Side-chain replacements in a nanobody directed at a barstar-domain protein

The surface this nanobody covers is a helical face rich in aspartate and glutamate, together with the edge of a neighboring hydrophobic strand. It belongs to the target, a barstar (barnase inhibitor) domain-containing protein from Betaproteobacteria. All structures and binding effects described here are inferred by computation, not observed in experiments.

Target sequence: MRTESPMKNAIHSFKTESTLTLDLKGVRSKKALMEALGTSLKLPKHYGQNWDAFADCVMDADWAKAAGYTVLVLDSAAAQKRFGEDWDTLTDILEEACDWWGERDKAFHVVMA

Starting binder sequence: QLQLVESGGGLVQAGGSLRLSCTASGRLGAAGWFRQGPGKEREFVASITYYHGDTYYADSVKGRFTISRDNAKNTLYLQMNSLKSEDTAVYYCAKHNNFVNLDGVVYPGGYDVWGKGTRVTVSS

Here is the predicted structure of the unmutated complex.
């Protein structure tokens, strides 16, 4: 591959108060995925471990107390292949959260790695 | 790779209506419509999310245009009512991608797959 200026990793600066890491390495089932979402994104204990509950939580002002968020999703390419439709749903919800908080003047960035 | 094909453009009188369609070759996800008028930069028109179907509109089209989708057909629609000469443009559909990808390519707040466009001409 040519090593033009893009060969070096880009520097990204996000003015966010909170960084949450969702490490999907070794997460191999839907049950494990739902547990990882709860733990890594610090969802409330009563989180129902389903997609509607996840969407409600990450678009809820009671959850989003920080001035802004960066969500780092690790092992994303492998997770996409591993989870198929569940990956599509996860990313649909994260995409909506970006728009939801953007409309409410709260930074919400998702970084795929 | 995902392909987007717009249709439904044409010549219409001011005050008239037109419905655009965008058919995707696969799952579209969050998506929207943009337009580019003669000698102008491409501008946002409307967007819709996938999970809840929330919609967003440019101020210039609010109340006149309606975005919708049929996920079973991988199709995005734009209903355009009360058309004005200022709406004359090539209209593009595009797939939304808000994520930052660390593979050396960054798509912050952007759209990464585009159709070839459909022309709308509004005559006065």
């Amino acid at each position: 591959m040519r090593t033009e200026s893009p060969m070096k990793n880009a520097i990204h600066s996000f003015k966010t108060e909170s960084t949450l890491t969702l490490d999907l390495k070794g997460v191999r089932s839907k049950k494990a995925l739902m547990e990882a979402l709860g733990t890594s994104l610090k969802l409330p204990k009563h989180y129902g471990q389903n997609w509607d509950a996840f969407a409600d939580c990450v678009m809820d002002a009671d959850w989003a107390k920080a001035a802004g968020y960066t969500v780092l999703v690790l092992d994303s390419a492998a997770a996409q292949k591993r989870f198929g439709e569940d990956w599509d749903t996860l990313t649909d919800i994260l995409e909506e959260a970006c728009d939801w908080w953007g409309e409410r003047d709260k930074a919400f960035h998702v970084v795929m790695a | 790779q995902l392909q987007l094909v717009e249709s439904g453009g044409g010549l219409v009188q001011a005050g008239g209506s037109l419905r655009l369609s965008c058919t995707a070759s696969g799952r579209l996800g969050a998506a929207g419509w943009f337009r580019q008028g003669p000698g102008k930069e491409r501008e946002f028109v409307a967007s819709i999310t996938y999970y809840h179907g929330d919609t967003y509109y440019a101020d210039s089209v609010k109340g006149r245009f309606t975005i919708s989708r049929d996920n079973a057909k991988n199709t995005l629609y734009l209903q355009m009512n009360s058309l004005k000469s200022e709406d004359t443009a090539v209209y593009y559909c595009a797939k939304h991608n808000n994520f930052v990808n660390l593979d050396g390519v960054v798509y912050p707040g952007g759209y990464d797959v585009w159709g070839k466009g459909t022309r709308v001409t509004v005559s006065s």

Residues are numbered sequentially along each chain, not by an antibody convention. In the starting design, the binder's Arg27 forms salt bridges with target Asp88 and Asp92, and the binder loop from Thr49 to Tyr56 lies against the helices around target Glu96. The binder's long third loop reaches the strand, where its Val100 and Leu102 make backbone-to-backbone hydrogen bonds. Each trial makes a replacement in the running best and is judged against it.

Trial 1, Y51F, gives a far poorer predicted binder. The binder's Tyr51 lies against target Trp51, Ala55, Thr89 and Ile93 and hydrogen-bonds to the side chain and backbone of target Asp52. Phenylalanine keeps the ring but lacks the hydroxyl, and the variant cannot be placed on the target with confidence. The hydroxyl may help secure this particular design, though no reliable structure shows how.

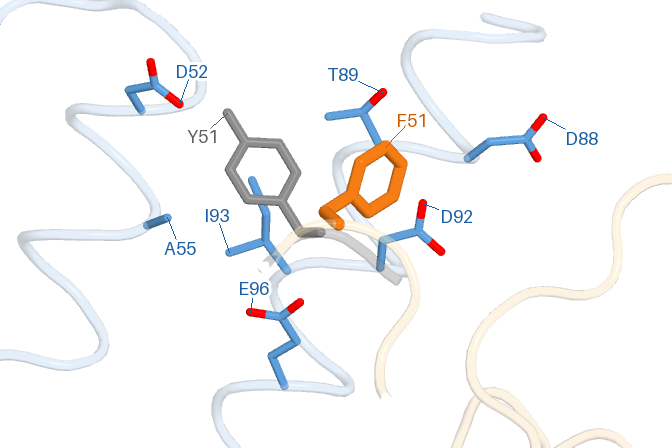
Y51F is laid onto the earlier design's pose, with the old side chain in gray, the new one in orange, and target residues including Asp52, Thr89 and Ile93 in blue. Each close-up shows one of several predicted models, with close polar atoms joined by dashes; only those that persist from model to model count as bonds in the text.

In trial 2, V105T is computed to be favorable. Threonine resembles valine in shape but is more polar, and neither makes a steady contact with the target. The binder shifts its position, but the contacts do not explain the gain. V105T is carried forward in the running best.

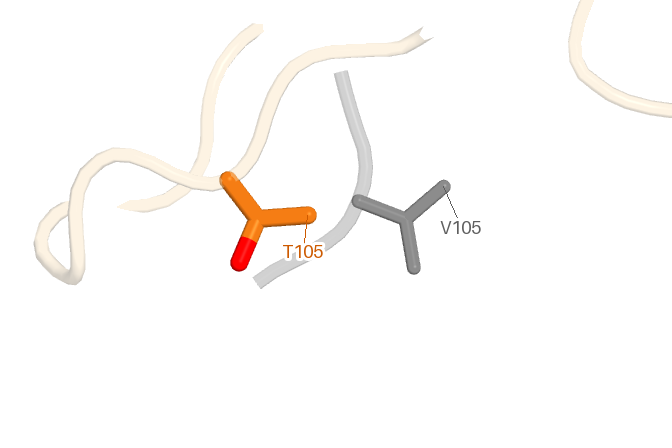
V105T is shown with no target residue close enough to be drawn.

Trial 3, Y51E, is computed to be strongly unfavorable. Tyrosine's nonpolar contacts and hydrogen bonds give way to a complex with no dependable arrangement. Glutamate removes the ring and would bring a negative charge near target Asp52 and Glu96, both plausible reasons for the loss.

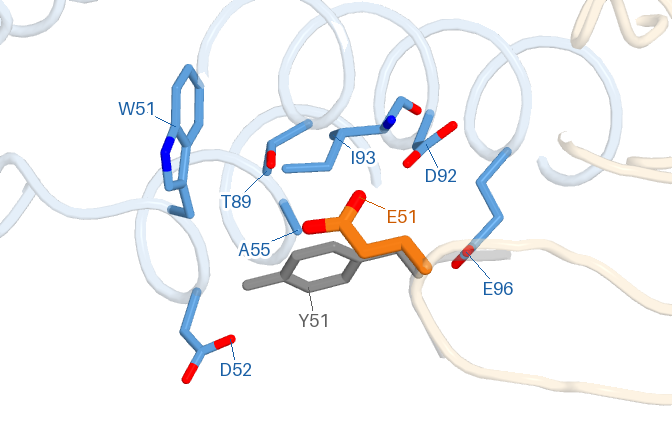
Y51E is laid onto the earlier design's pose, among target Trp51, Asp52, Ile93 and Glu96.

Trial 4, H96K, yields a far better predicted binder. The binder's His96 touches and hydrogen-bonds to target Glu95. Lysine lies along both target Glu95 and Asp99 and forms a salt bridge with the latter, while the binder's Asn98 loses its hydrogen bond to that aspartate. A long, positively charged side chain probably suits this acidic patch better than a shorter, mostly neutral histidine. The running best now carries H96K/V105T.

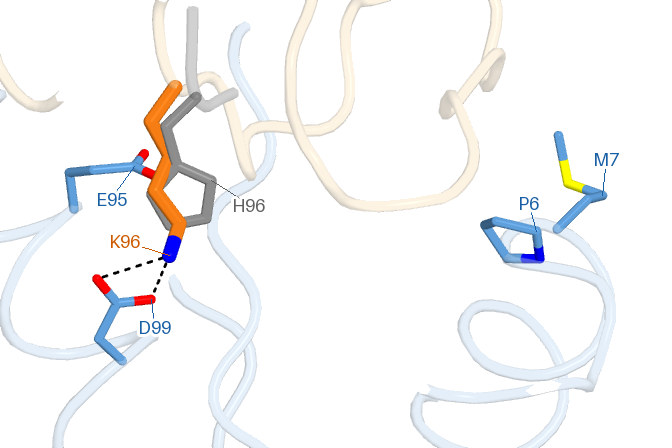
H96K is shown with target Glu95 and Asp99, along with Pro6 and Met7.

In trial 5, L28T is computed to be about neutral. Neither leucine nor the smaller, more polar threonine holds a contact with the target, which fits the lack of change. The running best keeps Leu28.

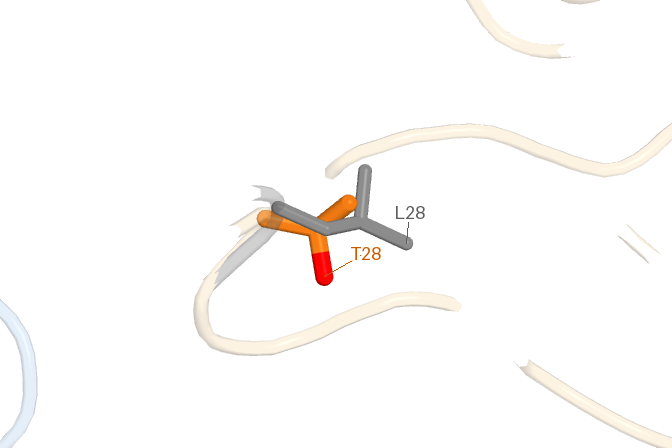
L28T appears alone, as no target residue is near enough to include.

Trial 6, T49K, produces a poorer predicted binder. The binder's Thr49 rests against target Glu96 and hydrogen-bonds to it. Lysine still touches that glutamate, reaches target Asp99 and forms a salt bridge with target Glu103, but the hydrogen bond is gone. Elsewhere, binder Asn98 regains its bond to target Asp99, whereas binder Tyr56 loses contact with target Glu103, and binder Val100 loses its contact with target Val111 and its backbone bond to Met112. These losses apparently outweigh the new charge pair, and Thr49 stays.

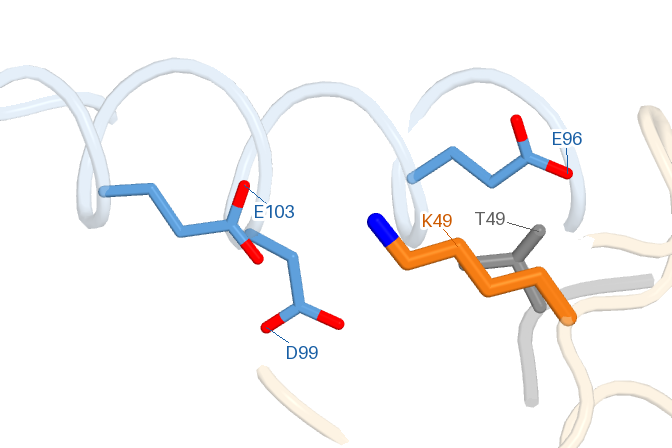
T49K is shown beside target Glu96, Asp99 and Glu103.

Trial 7, D54I, produces a better predicted binder. The binder's Asp54 holds a negative charge close to target Glu96. Isoleucine instead fits against that glutamate and against target Trp100. Relief of repulsion and added nonpolar contact may both contribute, and this replacement does not separate them. The running best becomes D54I/H96K/V105T.

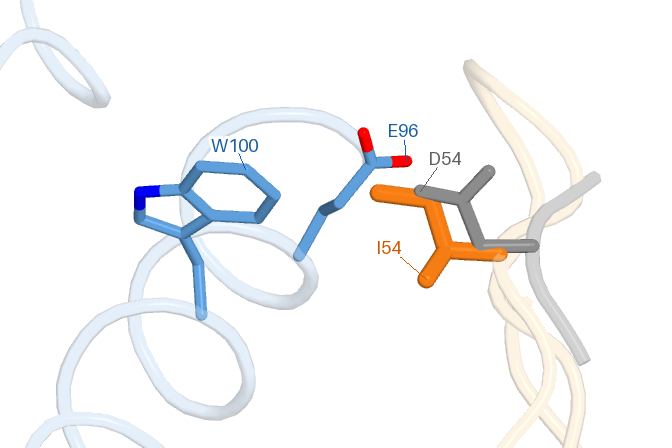
D54I is shown beside target Glu96 and Trp100.

In trial 8, Y56N is computed to be unfavorable. The binder's Tyr56 lies across target Asp99 and Glu103. Asparagine offers only a hydrogen bond to the glutamate, and the binder moves. Even among acidic residues, the broad surface of a ring seems to be worth more here than a small polar contact, so Tyr56 is retained.

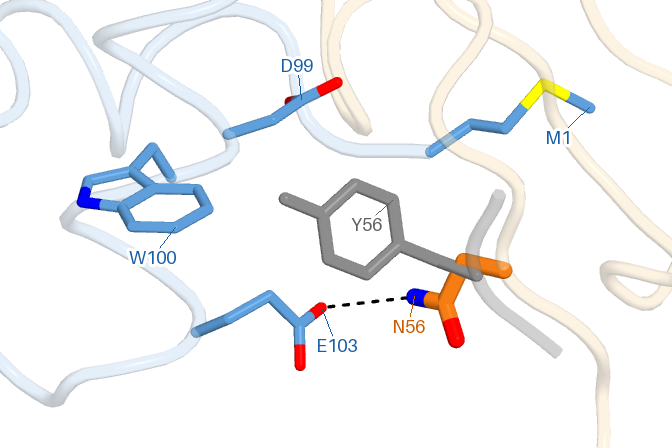
Y56N is shown with target Asp99, Trp100 and Glu103.

Trial 9, F99Y, gives a far poorer predicted binder. The binder's Phe99 sits between helix and strand, touching target Thr91, Leu94, Glu95, Val110 and Met112. Tyrosine adds a hydrogen bond to the backbone of target Thr91 but no longer meets Leu94, and the pose changes. Binder Leu102 gains contact with target Val111, while binder Lys96 and Asn98 lose their close fit to target Asp99 and Cys98, respectively. This largely nonpolar site probably cannot take a hydroxyl without displacing the loop.

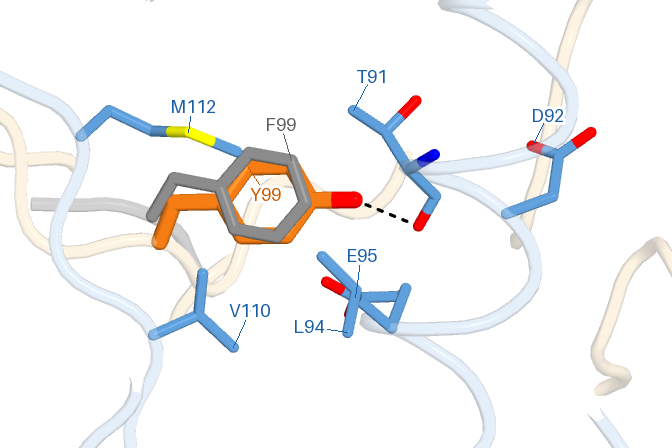
F99Y is shown among target Thr91, Leu94, Glu95, Val110 and Met112.

Trial 10, F99G, is computed to be strongly unfavorable. Of all the ring's contacts, only a glancing one with target Met112 survives, and the binder shifts. Its Asn98 loses a backbone hydrogen bond to target Glu95 and contact with Cys98, and its Lys96 fits less closely to target Asp99. A new salt bridge from binder Lys96 to target Glu95 and added contact between binder Tyr51 and target Asp52 do not compensate. Phe99, which is kept, appears to anchor the loop by filling the space that glycine leaves empty.

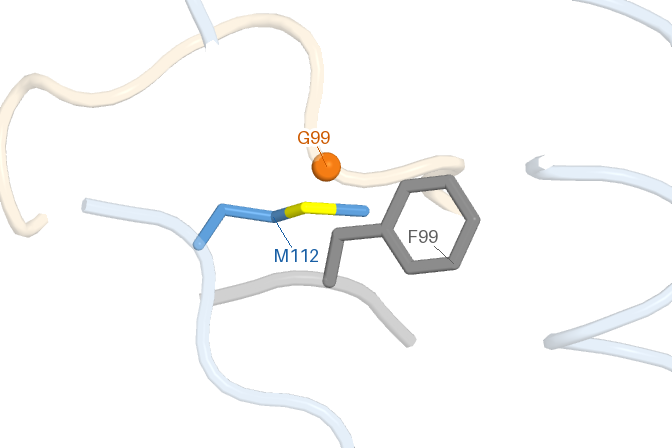
F99G is shown near target Met112, with the old binder laid onto the new pose.

With Y51S, trial 11 yields a far poorer predicted binder. Serine preserves this position's backbone hydrogen bond to target Glu96 and finds a new partner in target Asp92, but it loses the ring's contacts and the bonds to target Asp52. The binder moves, and its Ile54 parts from target Glu96. A hydroxyl on so short a side chain seems no substitute for the ring.

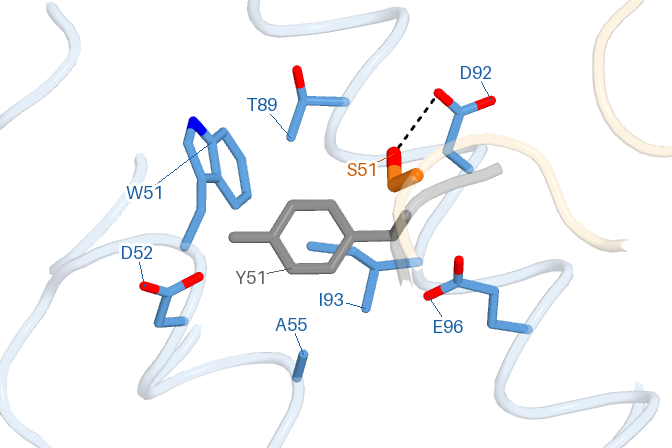
Y51S is shown with target Trp51, Asp52, Asp92, Ile93 and Glu96.

In trial 12, Y51R is computed to be strongly unfavorable. Arginine retains the backbone bond, reaches target Trp51 and Ile93, and forms a salt bridge with target Asp52, yet it misses Ala55 and Thr89. The binder's Ile54, Lys96 and Asn98 also lose close contacts. Complementary charge probably cannot make up for a flexible chain that fills the site less well than a flat ring.

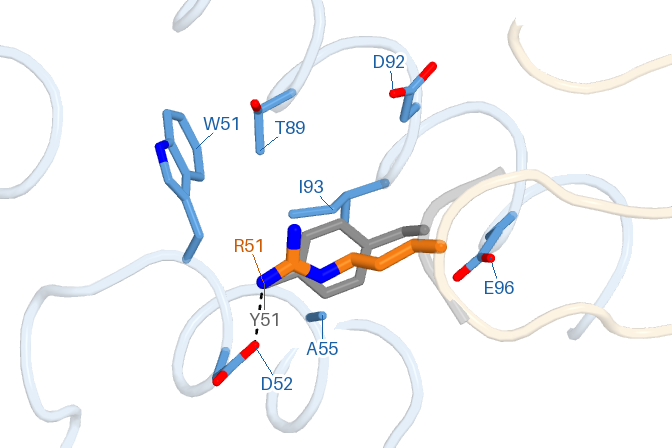
Y51R is shown with target Trp51, Asp52, Ala55, Thr89 and Ile93.

Trial 13, G109W, gives a predicted binder about equal to the running best. Despite its bulk, tryptophan makes no lasting contact with the target, and neither does glycine. Binder Asn98 loses contact with target Cys98 at no evident cost. The replacement is not carried forward.

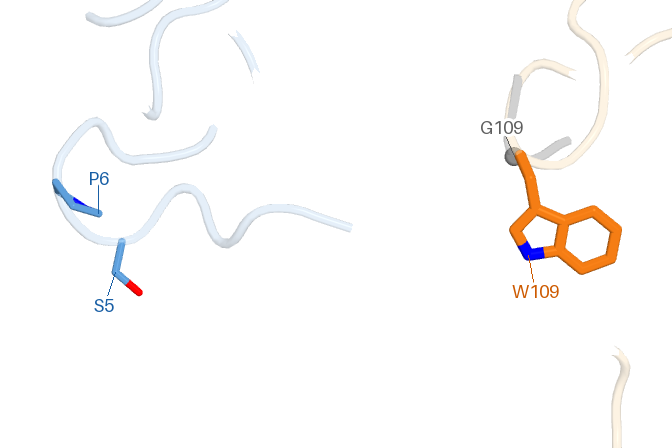
G109W is shown near target Ser5 and Pro6.

Trial 14 applies Y51F to the present running best, and it is computed to be about neutral. Phenylalanine maintains the contacts with target Trp51, Ala55, Thr89 and Ile93 and the backbone bond to Glu96, and it touches target Asp52 without hydrogen-bonding to it. The same replacement is very costly in trial 1. The interface carrying D54I/H96K/V105T may be secure enough to spare the hydroxyl, although this tolerance cannot be assigned to any one of those replacements. The running best keeps Tyr51.

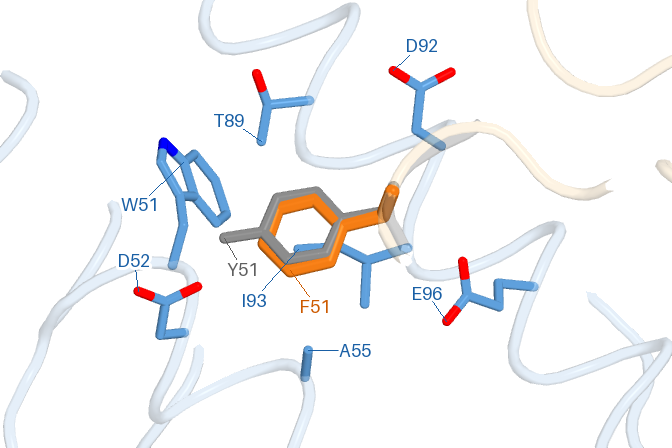
Y51F is shown among target Trp51, Asp52, Ala55, Thr89 and Ile93.

Trial 15, Y51L, results in a far poorer predicted binder. Leucine touches target Ile93 and Glu96 and keeps the backbone bond, but it loses target Trp51, Asp52, Ala55 and Thr89. The binder shifts, its Arg27 gives up the salt bridge to target Asp88, and its Lys96 sits less snugly against target Asp99. Set beside phenylalanine in the same background, leucine suggests that the site needs aromatic size and shape as well as hydrophobicity.

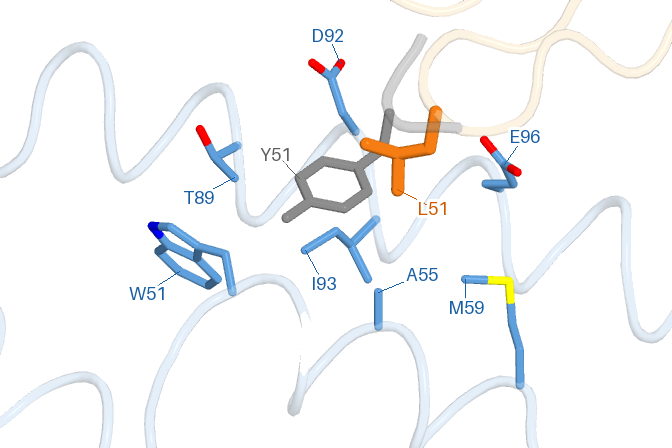
Y51L is shown with target Trp51, Ala55, Thr89, Ile93 and Glu96.

In trial 16, H52V is computed to be strongly unfavorable. The binder's His52 lies against target Glu96 and hydrogen-bonds to it through both backbone and side chain. Valine keeps the contact and the backbone bond, but its side chain has no polar group to offer. Binder Ile54 also loses touch with that glutamate, while binder Tyr51 gains contact with target Asp52. Depriving the carboxylate of a partner likely accounts for much of the penalty.

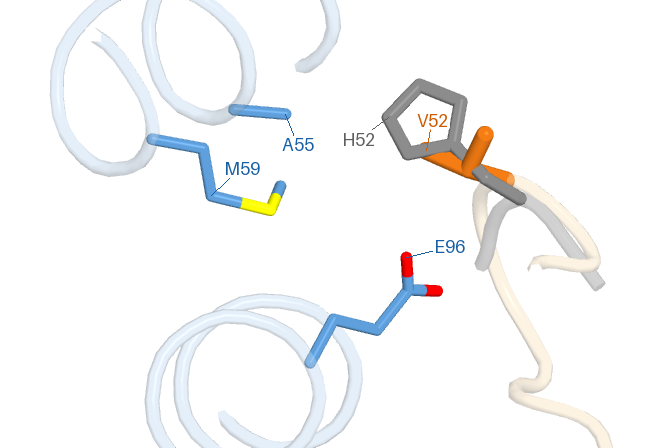
H52V is shown with target Ala55, Met59 and Glu96.

Trial 17, G109I, gives a poorer predicted binder. Neither residue steadily touches the target, so the contacts leave the result unexplained. Size alone is an unlikely cause, since tryptophan is tolerated, but isoleucine's branching next to the backbone might strain the loop. Gly109 stays.

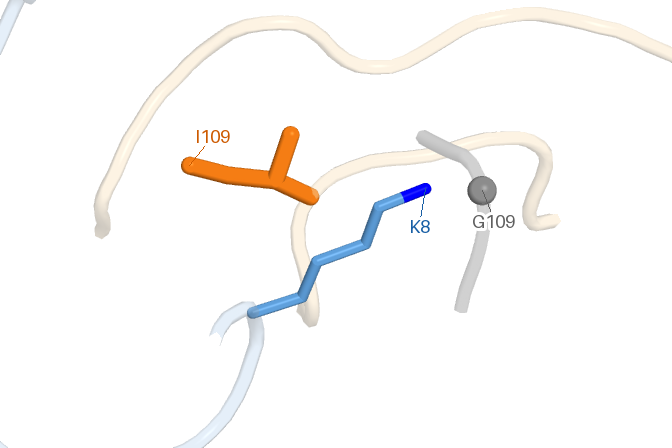
G109I is shown near target Lys8, with the old binder laid onto the new pose.

The best design in the series carries D54I/H96K/V105T. It is a far better predicted binder than the starting design, and its interface is modelled with confidence.

Final binder sequence: QLQLVESGGGLVQAGGSLRLSCTASGRLGAAGWFRQGPGKEREFVASITYYHGITYYADSVKGRFTISRDNAKNTLYLQMNSLKSEDTAVYYCAKKNNFVNLDGTVYPGGYDVWGKGTRVTVSS

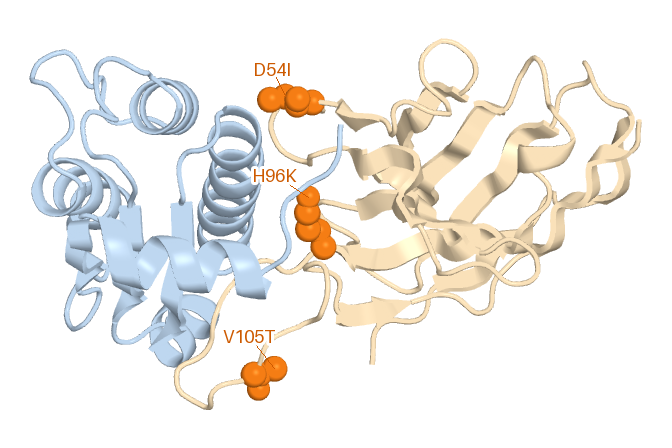
The whole final complex is shown with the target in pale blue, the binder in pale orange and the side chains that differ from the start as orange spheres.

Against this target, the predictions favor two aromatic anchors. Binder position 51 needs a ring against target Trp51, Ala55, Thr89 and Ile93. Tyrosine is the safer choice, with phenylalanine matching it only in the improved background, and small, aliphatic or charged substitutes fare badly. Binder position 99 favors phenylalanine between helix and strand, where adding a hydroxyl and removing the ring are both very costly. Beside it, the best design retains the backbone pairing of binder Val100 and Leu102 with the target strand.

Around these anchors, the predictions favor a specific partner for each acidic group. Target Glu96 is best served by hydrogen bonds from binder Thr49 and His52, with nonpolar Ile54 nearby in place of a like charge. Binder Lys96 pairs with target Asp99, and the ring of binder Tyr56 covers target Asp99 and Glu103. Threonine is preferred to valine at binder position 105 for reasons the contacts do not reveal, and isoleucine is best avoided at 109. Above all, the predictions argue against trading a well-fitted side chain for a new salt bridge or hydrogen bond: even on this acidic surface, positive charge is computed to help at binder position 96 and to hurt at 49 and 51.